# Mutating an antibody Fv against a molybdopterin synthase sulfur carrier subunit

The target was the molybdopterin synthase sulfur carrier subunit from Nitrospirota.

Target sequence: MAQVKLFGMLKTLVAGVNILDMPLADGAQVKDLVDALYVQYPTLGELLRQKKVVVSVNQEIAHWETTLAESDEIALLPPFAGGA

Starting Fv, with VH and VL each numbered sequentially: VH: QVQLTESGPGLVAPSQSLSITCTVSGFSLTSSNVHWVRQPPGKGLEWLVVILKEDGKLYNSALKSRLSISKDNSKSQVFLKMNSLQTDDTAMYYCARNNAMDYWGQGTTLTVSS VL: DIELTQSPATLSVTPGDSVSLSCRASQSIDDNLHWYQQKSHESPRLLIKYASELESGIPSRFSGSGSGTDFTLSINSVETEDFGMYFCQQQEKLPLTFGGGTKLEIK

The two are predicted to dock like this:
């Protein structure tokens, strides 16, 4: 299980919770996380697929191909322009 | 003024299905989440499911195989179904609005008995 | 699942007393805790959200404190209308869970 932390307005897409537990296989990549999120949380997943949500892994912006470990800090952040 | 009202069958035999409706007024289902929560007689509260304002559905995993939720925004109604009822499903069933659940219906009693 | 343990199970008091009700979470939930009151034969009523934010229309004798795992609901000078059940509920992660409740009853 990977823990995915949500920030800002993104929490409203998951009933206001801060953390999602997501089952991920060994060797899973960010793109696999996005696919899993789309199945469980369609609105959030669609925004991820549209690149309107930033994925952070261990406090760095991640790529689709970034490999995930269970101990990784995974965060979903609103886009930079939403900070005003 | 905000109101939620549950309606359901009252008494149901074991193995049958529950269908209950939450009718809301004073707000739009497109602007608020709606939860279902149950309370067995003399016991605490158990969260069942939420349908989000944008139609997402999040289930209590312990009950997901037996639950389904839907809504009709134009009729201001939320629908809960639960299959394979057993006597321990006997409870008051509430619908409630928003994340911190700021408004609750009066509840509808379900009794599951032979 | 995040378990919420409320104590005491029952609290017997005289109107005018001040009381504190405890809710302990099995893991940190930051301030994502809400308090509800449920009187006999009534629906729950939101009192406090996010550990310490008083809901609109709730008397100021109610207050909440705490963060992380330990939370307190305080009632300053209990009134006869305050007797009933009190539940805490966490919003940190799914499934949303409630504590077992504290019964506040007249001594």
């Amino acid at each position: 299980m990977a823990q995915v932390k949500l920030f800002g307005m993104l929490k409203t897409l998951v009933a206001g919770v801060n953390i999602l537990d997501m089952p991920l296989a060994d060797g899973a990549q960010v793109k696999d996380l996005v696919d899993a999120l789309y199945v469980q949380y369609p609105t959030l997943g669609e925004l991820l697929r549209q690149k309107k949500v930033v994925v952070s892994v261990n406090q760095e912006i991640a790529h689709w191909e970034t490999t995930l470990a269970e101990s990784d800090e995974i965060a979903l952040l609103p886009p930079f322009a939403g900070g005003a | 003024q905000v109101q939620l009202t549950e309606s359901g069958p009252g008494l149901v035999a074991p193995s049958q299905s529950l269908s209950i409706t939450c009718t809301v007024s004073g707000f739009s289902l497109t602007s608020s989440n709606v939860h279902w929560v149950r309370q067995p007689p003399g016991k605490g509260l158990e969260w069942l499911v939420v349908i989000l304002k944008e139609d997402g559905k999040l289930y209590n995993s312990a009950l997901k195989s037996r639950l389904s939720i839907s809504k009709d925004n134009s009729k201001s109604q939320v629908f809960l179904k639960m299959n394979s009822l057993q006597t321990d499903d006997t409870a008051m069933y509430y619908c409630a609005r928003n994340n911190a659940m700021d408004y609750w219906g009066q509840g509808t009693t379900l009794t599951v008995s032979s | 699942d995040i378990e919420l343990t409320q104590s005491p199970a029952t609290l017997s008091v005289t109107p005018g007393d001040s009381v504190s009700l405890s809710c302990r979470a099995s893991q940190s939930i930051d301030d994502n805790l809400h308090w509800y009151q449920q009187k006999s034969h009534e629906s729950p009523r939101l009192l406090i959200k996010y550990a310490s934010e008083l809901e609109s229309g709730i008397p100021s004798r109610f207050s909440g404190s705490g963060s992380g795992t330990d939370f307190t609901l305080s009632i300053n000078s209990v009134e006869t209308e305050d007797f009933g059940m009190y539940f805490c509920q966490q919003q940190e992660k799914l499934p949303l869970t409630f504590g077992g409740g504290t019964k506040l009853e007249i001594k």

All structures and outcomes here were computed, and none was confirmed by experiment.

## Mutant 1: VH 54, 58 and 99

The first mutant combined three VH mutations, E to D at position 54, L to R at position 58 and N to D at position 99, and came out far ahead of the starting design in the prediction.

In CDR-H2, E54 had only grazed the target, whereas the shorter D54 packed against target P42 and T43 and hydrogen-bonded to T43, including its backbone. L58 had rested on target V14 and Y41, while R58 both packed against and hydrogen-bonded to Q40 and Y41. In CDR-H3, D99 kept the contact with target A15 and added packing and a backbone hydrogen bond at G16. The richer polar network probably helped, though no single mutation could be credited. All three were carried forward.

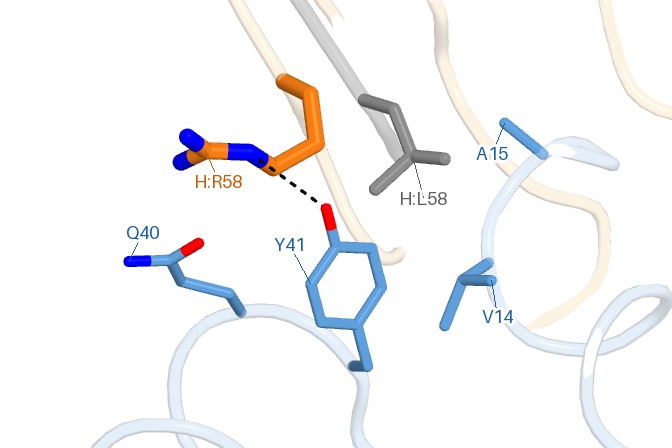
L to R at VH position 58, with the old side chain in gray, the new one in orange and target V14, A15, Q40 and Y41 in blue. Only one of the repeated predictions is pictured each time, with dashes for its possible hydrogen bonds; a bond that most other predictions lack is treated as absent in the text.

## Mutant 2: VL 32 and 96

Changing N to D at position 32 and L to V at position 96, both in VL, was predicted to be damaging relative to the best design so far.

In CDR-L1, D32 formed a hydrogen bond to target N18, which N32 had by then only brushed. In CDR-L3, the smaller V96 lost leucine's faint contact with target V17. These contacts did not readily explain the setback, and neither mutation was kept.

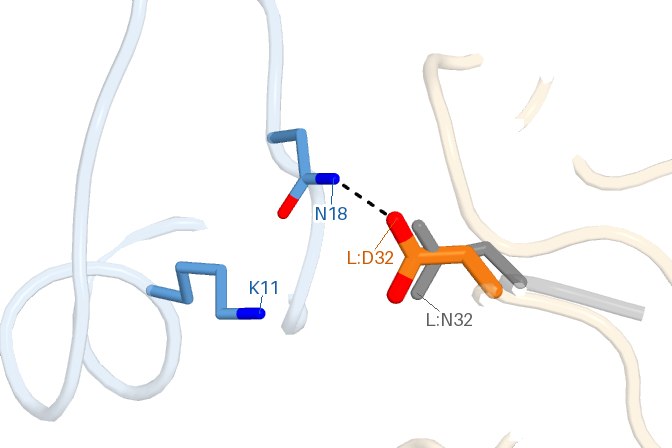
N to D at VL position 32, beside target K11 and N18.

## Mutant 3: VL 91 and 94

With Q to I at position 91 and L to W at position 94 in VL, the design fell far behind in the prediction.

No reliable binding pose emerged. Previously, Q91 had hydrogen-bonded to the backbone of target A15, and L94 had packed against target V17. An isoleucine side chain cannot make that bond, and tryptophan may have been too bulky, but the two effects could not be separated. Both mutations were dropped.

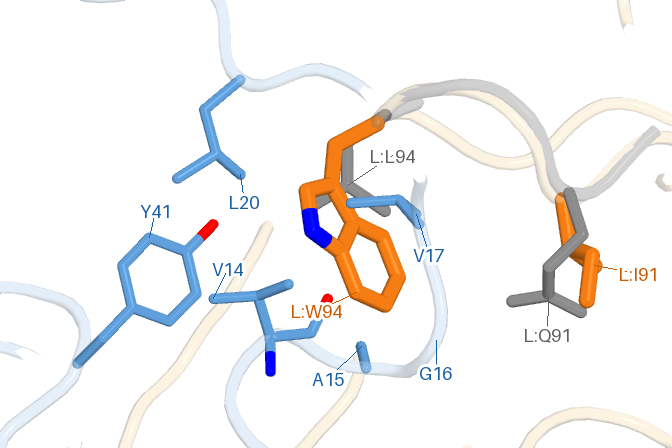
Q to I at VL position 91 and L to W at VL position 94, overlaid on the earlier design's pose near target V14 to V17, L20 and Y41.

## Mutant 4: VL 30 and 32

Two CDR-L1 mutations in VL, D to E at position 30 and N to H at position 32, were together predicted to be advantageous.

Both old side chains had merely skimmed target N18. E30, longer by one methylene group, formed a salt bridge with target K5 and a hydrogen bond to N18. H32 packed against N18 and hydrogen-bonded to target K11. Extra reach plausibly let this loop engage the target, although VL K93 lost its packing on target I19. This became the best design so far.

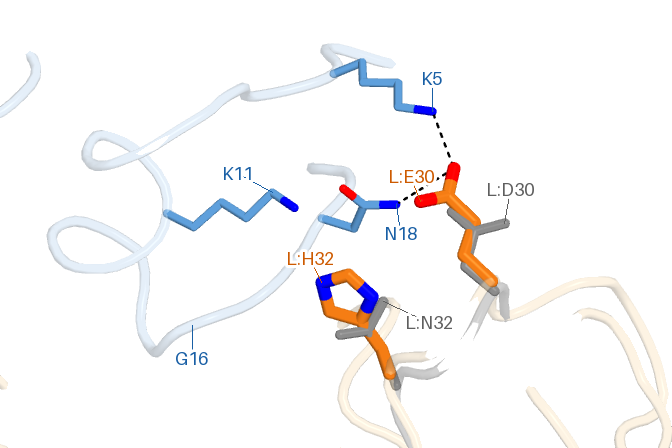
D to E at VL position 30 and N to H at VL position 32, with target K5, K11, G16 and N18.

## Mutant 5: VH 99

Reverting D to N at position 99 of VH was predicted to be severely damaging.

N99 still touched target A15 but lost the packing and backbone hydrogen bond at G16, and VL H32 switched its hydrogen bond from target K11 to N18. Aspartate and asparagine are nearly the same size, so the result suggested that the negatively charged carboxylate mattered. D99 stayed.

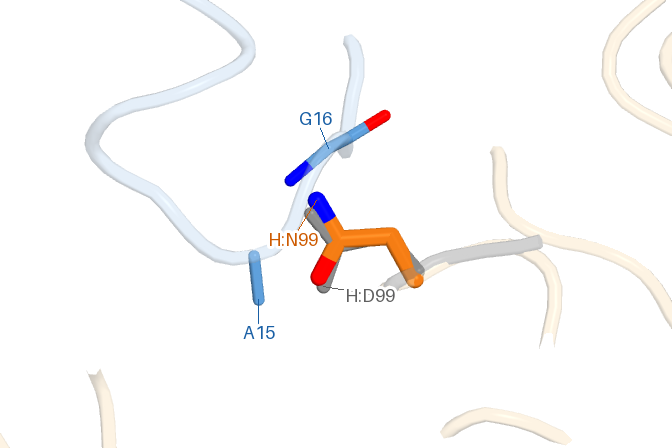
D to N at VH position 99, next to target A15 and G16.

## Mutant 6: VH 54, VL 91 and 92

This mutant carried D to F at position 54 of VH, with Q to T at position 91 and E to T at position 92 of VL. It came out far behind in the prediction.

The pose shifted. VH F54 lay against target L13 and T43 without aspartate's hydrogen bonds, and VL T91 lost the bond to the target A15 backbone. VL T92 preserved hydrogen bonding to target N18 and I19 but no longer packed on N18. Losing polar anchors on both chains may have unsettled the interface, and the mutant was set aside.

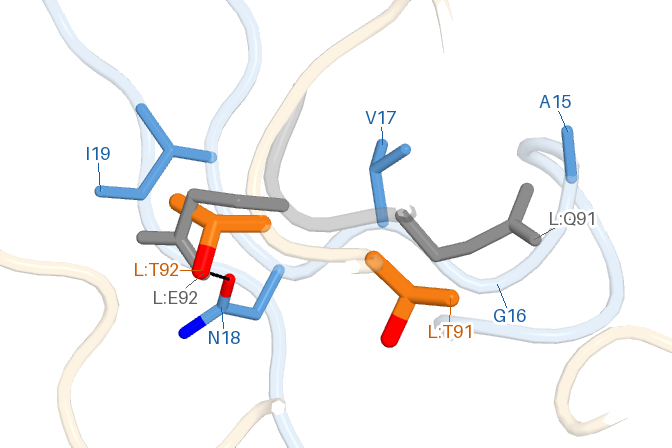
Q to T at VL position 91 and E to T at VL position 92, along target A15 to I19.

## Mutant 7: VH 53 and 58, VL 30

K to H at position 53 and R to F at position 58 in VH, combined with E to D at position 30 in VL, left the design far behind in the prediction.

VH H53, like the lysine, hardly reached target T12. VH F58 settled on target A15, abandoning arginine's bonds to Q40 and Y41. The shorter VL D30 lost both the salt bridge to target K5 and the bond to N18. Either group of losses could have contributed, and nothing was retained.

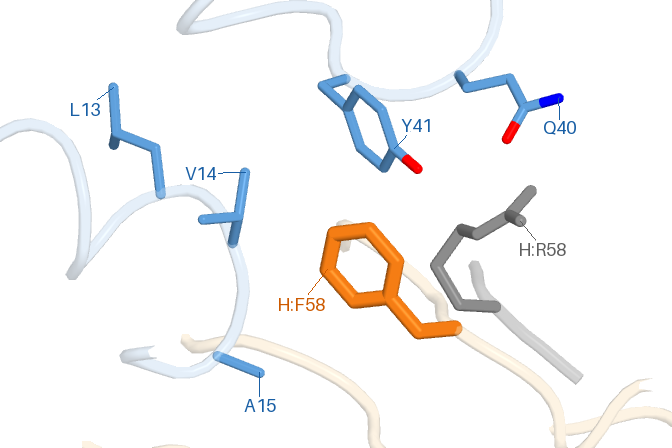
R to F at VH position 58, with target L13, V14, A15, Q40 and Y41.

## Mutant 8: VH 54

On its own, D to L at position 54 of VH was predicted to be damaging.

Leucine still packed against target T43 but lost the contact with P42 and could not reproduce the hydrogen bonds. New contacts from VH V50 to target A15 and from VH K53 to target T12 did not compensate. Because the two side chains branch similarly, the site appeared to need a polar group as well as the shape. D54 remained.

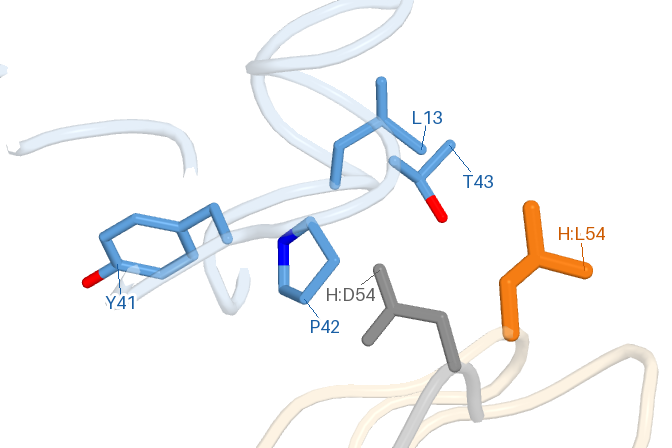
D to L at VH position 54, near target L13, Y41, P42 and T43.

## Mutant 9: VH 54, VL 93

Pairing D to L at position 54 of VH with K to L at position 93 of VL was predicted to be heavily damaging.

VH L54 now scarcely touched the target, and VL L93 exchanged lysine's salt bridge with target D21 for packing on I19. The drop exceeded that for L54 alone, suggesting that VL K93 was useful, probably through its charge. The pair was discarded.

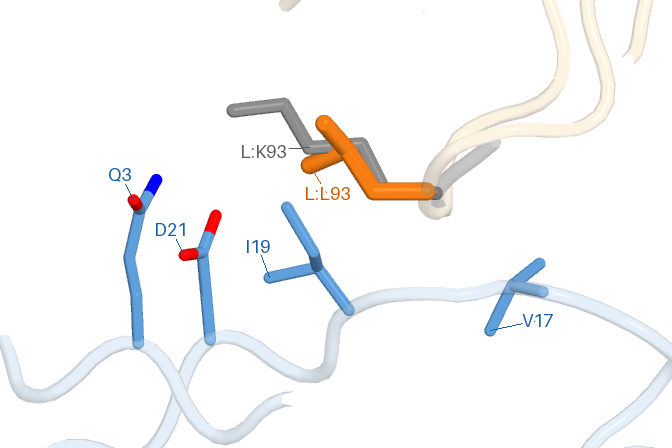
K to L at VL position 93, facing target Q3, V17, I19 and D21.

## Mutant 10: VH 58, VL 92

Two aromatic residues went in, R to F at position 58 of VH and E to Y at position 92 of VL, and the mutant came out far behind in the prediction.

VH F58 packed on target Q40 but made no hydrogen bonds. VL Y92 kept the backbone-to-backbone bonds with target N18 and I19, which do not require a particular side chain, but lost glutamate's additional bond to N18. Packing seemed a poor substitute for polar contacts in at least one of these places. Neither mutation was adopted.

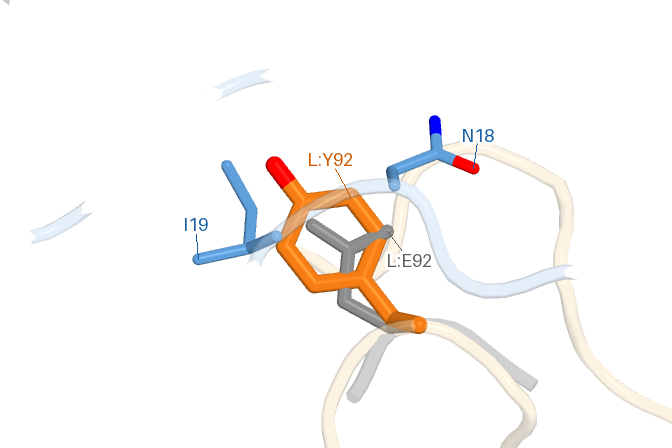
E to Y at VL position 92, against target N18 and I19.

## Mutant 11: VH 54 and 58, VL 93

D to T at position 54 and R to Q at position 58 in VH, plus K to H at position 93 in VL, were predicted to be very damaging.

The complex could not be modelled with confidence. The replaced residues had bonded to target T43, to Q40 and Y41, and to D21, respectively. All three substitutes were polar, so polarity alone was apparently insufficient, though the responsible mutation was unclear. The best design so far stood.

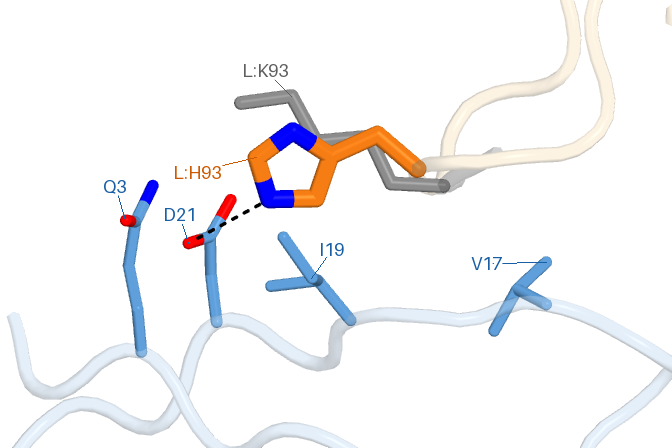
K to H at VL position 93, with target Q3, V17, I19 and D21.

## Mutant 12: VH 33, VL 92

A mutant with N to K at position 33 of VH and E to F at position 92 of VL landed far behind in the prediction.

It too lacked a dependable pose. In CDR-H1, N33 had sat lightly against target T12 and A15, where a long, positive lysine may have fitted poorly. VL F92 had no side-chain group to replace glutamate's bond to target N18. Both mutations were left out.

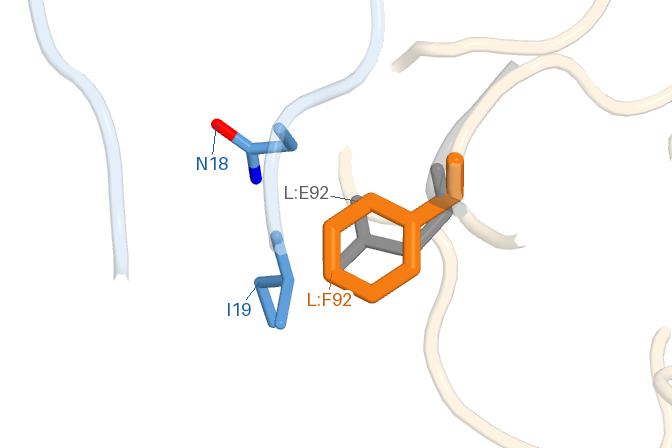
E to F at VL position 92, superimposed on the earlier design's pose beside target N18 and I19.

## Mutant 13: VH 33

The single VH mutation N to D at position 33 came out ahead in the prediction.

Its own contacts offered little explanation, since D33, like N33, only grazed target T12 and A15. Elsewhere, VH K53 gained a hydrogen bond to the target T12 backbone, while VH D99 lost its bond to the target G16 backbone. That bond was therefore unlikely to be the whole value of D99. The added negative charge may have acted indirectly, perhaps by positioning K53. D33 joined the best design so far.

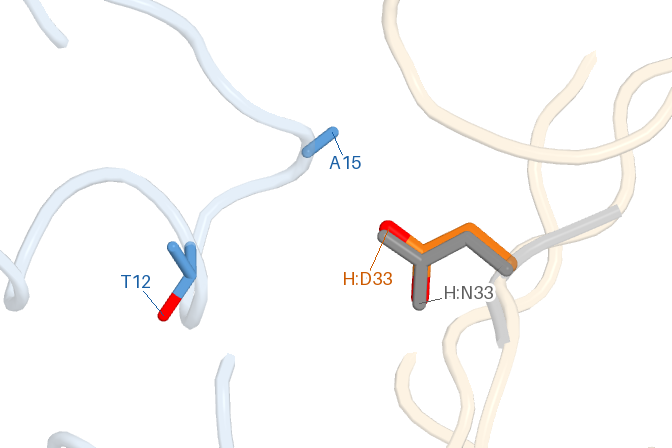
N to D at VH position 33, near target T12 and A15.

## Mutant 14: VH 58

R to Q at position 58 of VH was predicted to be tolerated, with essentially no change.

Arginine had packed against and bonded to both target Q40 and Y41. Glutamine kept a hydrogen bond to Q40 and packing on Y41, so a positive charge seemed unnecessary. This also pointed toward the other two mutations as the likelier problem in mutant 11. With nothing gained, R58 stayed.

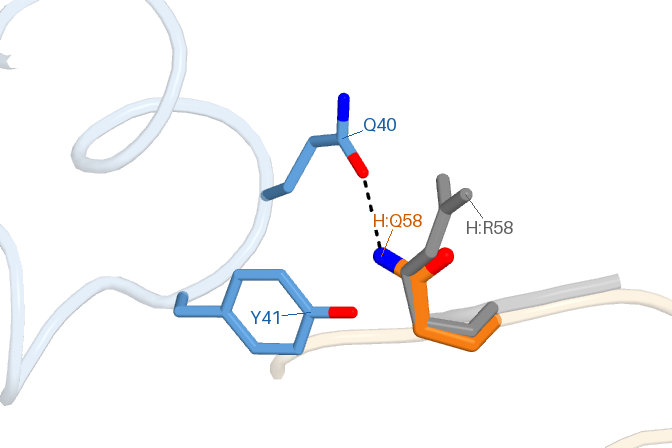
R to Q at VH position 58, with target Q40 and Y41.

## Mutant 15: VH 58

Changing R to S at position 58 of VH left the design about level in the prediction.

Serine gave up arginine's packing and retained only a hydrogen bond to target Y41, while VL H32 moved its bond from target K11 to N18. Even a small polar residue apparently sufficed here, which suggested that arginine's many contacts overstated its importance. R58 was again retained.

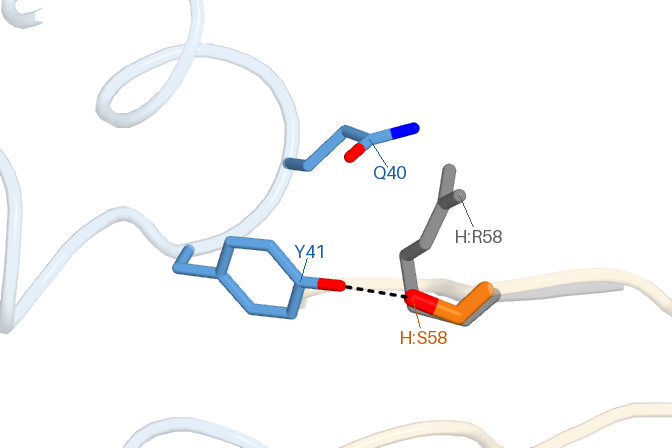
R to S at VH position 58, beside target Q40 and Y41.

## Mutant 16: VL 92

Reversing a charge with E to R at position 92 of VL was predicted to be strongly damaging.

The backbone bonds to target N18 and I19 survived, but the additional hydrogen bond and the packing at N18 disappeared. R92 also placed a positive charge close to target K5. Repulsion and the lost contacts probably both contributed, and E92 was kept.

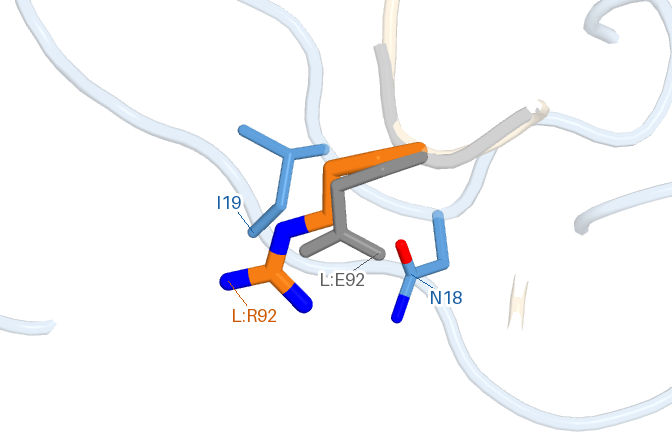
E to R at VL position 92, next to target N18 and I19.

## Mutant 17: VH 33 and 54

With D to Y at position 33 and D to Q at position 54 in VH, the design came out far behind in the prediction.

Y33 packed against target T12 and A15 more fully than aspartate had, but VH K53 lost its bond to target T12 and VH D99 its packing on target A15. Q54 kept a hydrogen bond to target T43 while losing the backbone bond and the packing on P42 and T43. Added bulk or removed charge could have been responsible, and both aspartates stayed.

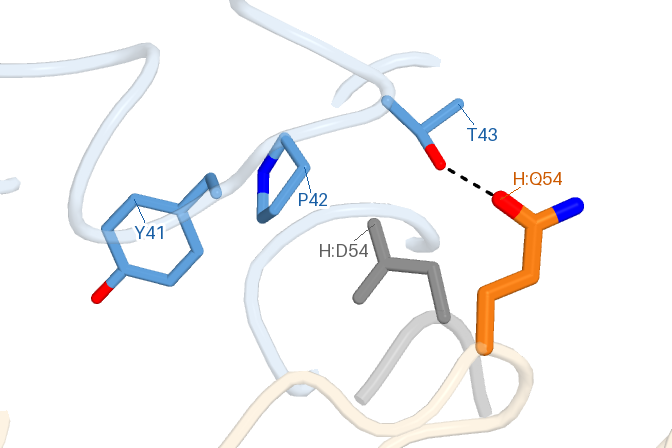
D to Q at VH position 54, near target Y41, P42 and T43.

## Mutant 18: VH 52, VL 92 and 93

L to I at position 52 of VH, together with E to Y at position 92 and K to V at position 93 of VL, was predicted to be highly damaging.

VH I52 added target V14 to leucine's contacts with A15 and Y41, but VH D99 lost its packing on target A15 and G16. VL Y92 again lacked the additional bond to target N18, and VL V93 touched target I19 without the salt bridge to D21. The extra hydrophobic contact apparently could not offset these losses, and the mutant was not kept.

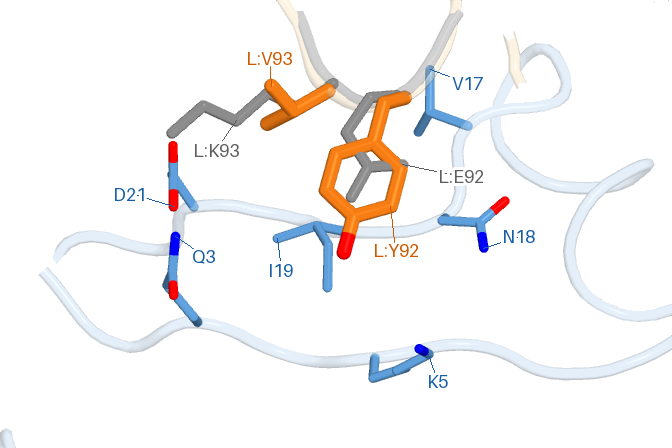
E to Y at VL position 92 and K to V at VL position 93, with target Q3, K5, V17, N18, I19 and D21.

## What the predictions favored

The best design overall was mutant 13, which came out far ahead of the start with a confidently predicted interface. It carried D33, D54, R58 and D99 in VH, and E30 and H32 in VL.

Final sequence: VH: QVQLTESGPGLVAPSQSLSITCTVSGFSLTSSDVHWVRQPPGKGLEWLVVILKDDGKRYNSALKSRLSISKDNSKSQVFLKMNSLQTDDTAMYYCARNDAMDYWGQGTTLTVSS VL: DIELTQSPATLSVTPGDSVSLSCRASQSIEDHLHWYQQKSHESPRLLIKYASELESGIPSRFSGSGSGTDFTLSINSVETEDFGMYFCQQQEKLPLTFGGGTKLEIK

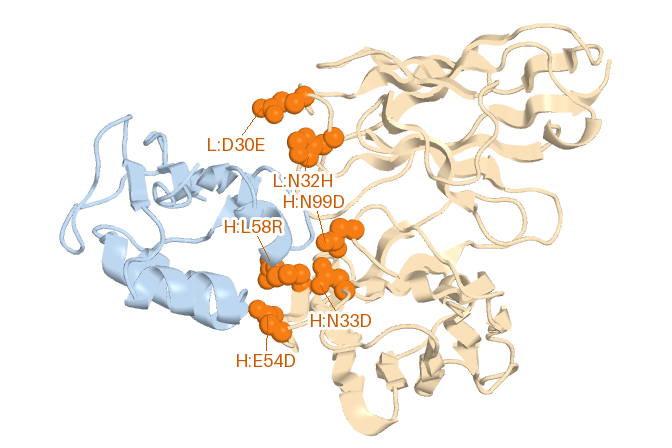
The final complex, with the target in pale blue, the Fv in pale orange and the side chains that differed from the start as orange spheres.

Single mutations gave the firmest guidance. The predictions favored aspartate at VH 99 against target A15 and G16, at VH 54 against target P42 and T43, and at VH 33 near target T12. They also favored glutamate at VL 92, along target N18 and I19. VH 58 was more permissive, with arginine, glutamine and serine all finding a hydrogen bond to target Q40 or Y41.

Combined mutations supported lysine at VL 93 opposite target D21, and the pairing of VL E30 and H32 near target K5, K11 and N18. VL Q91 bonded to the target A15 backbone, while VH L52 and VL L94 supplied packing on target A15, Y41 and V17, although none of these three was tested alone.

The changes to avoid were neutralizing VH D99, placing a positive charge at VL 92 near target K5, and trading polar anchors for hydrophobic or aromatic side chains. Overall, the predictions favored acidic and hydrogen-bonding groups of suitable length, with one lysine answering the target's D21.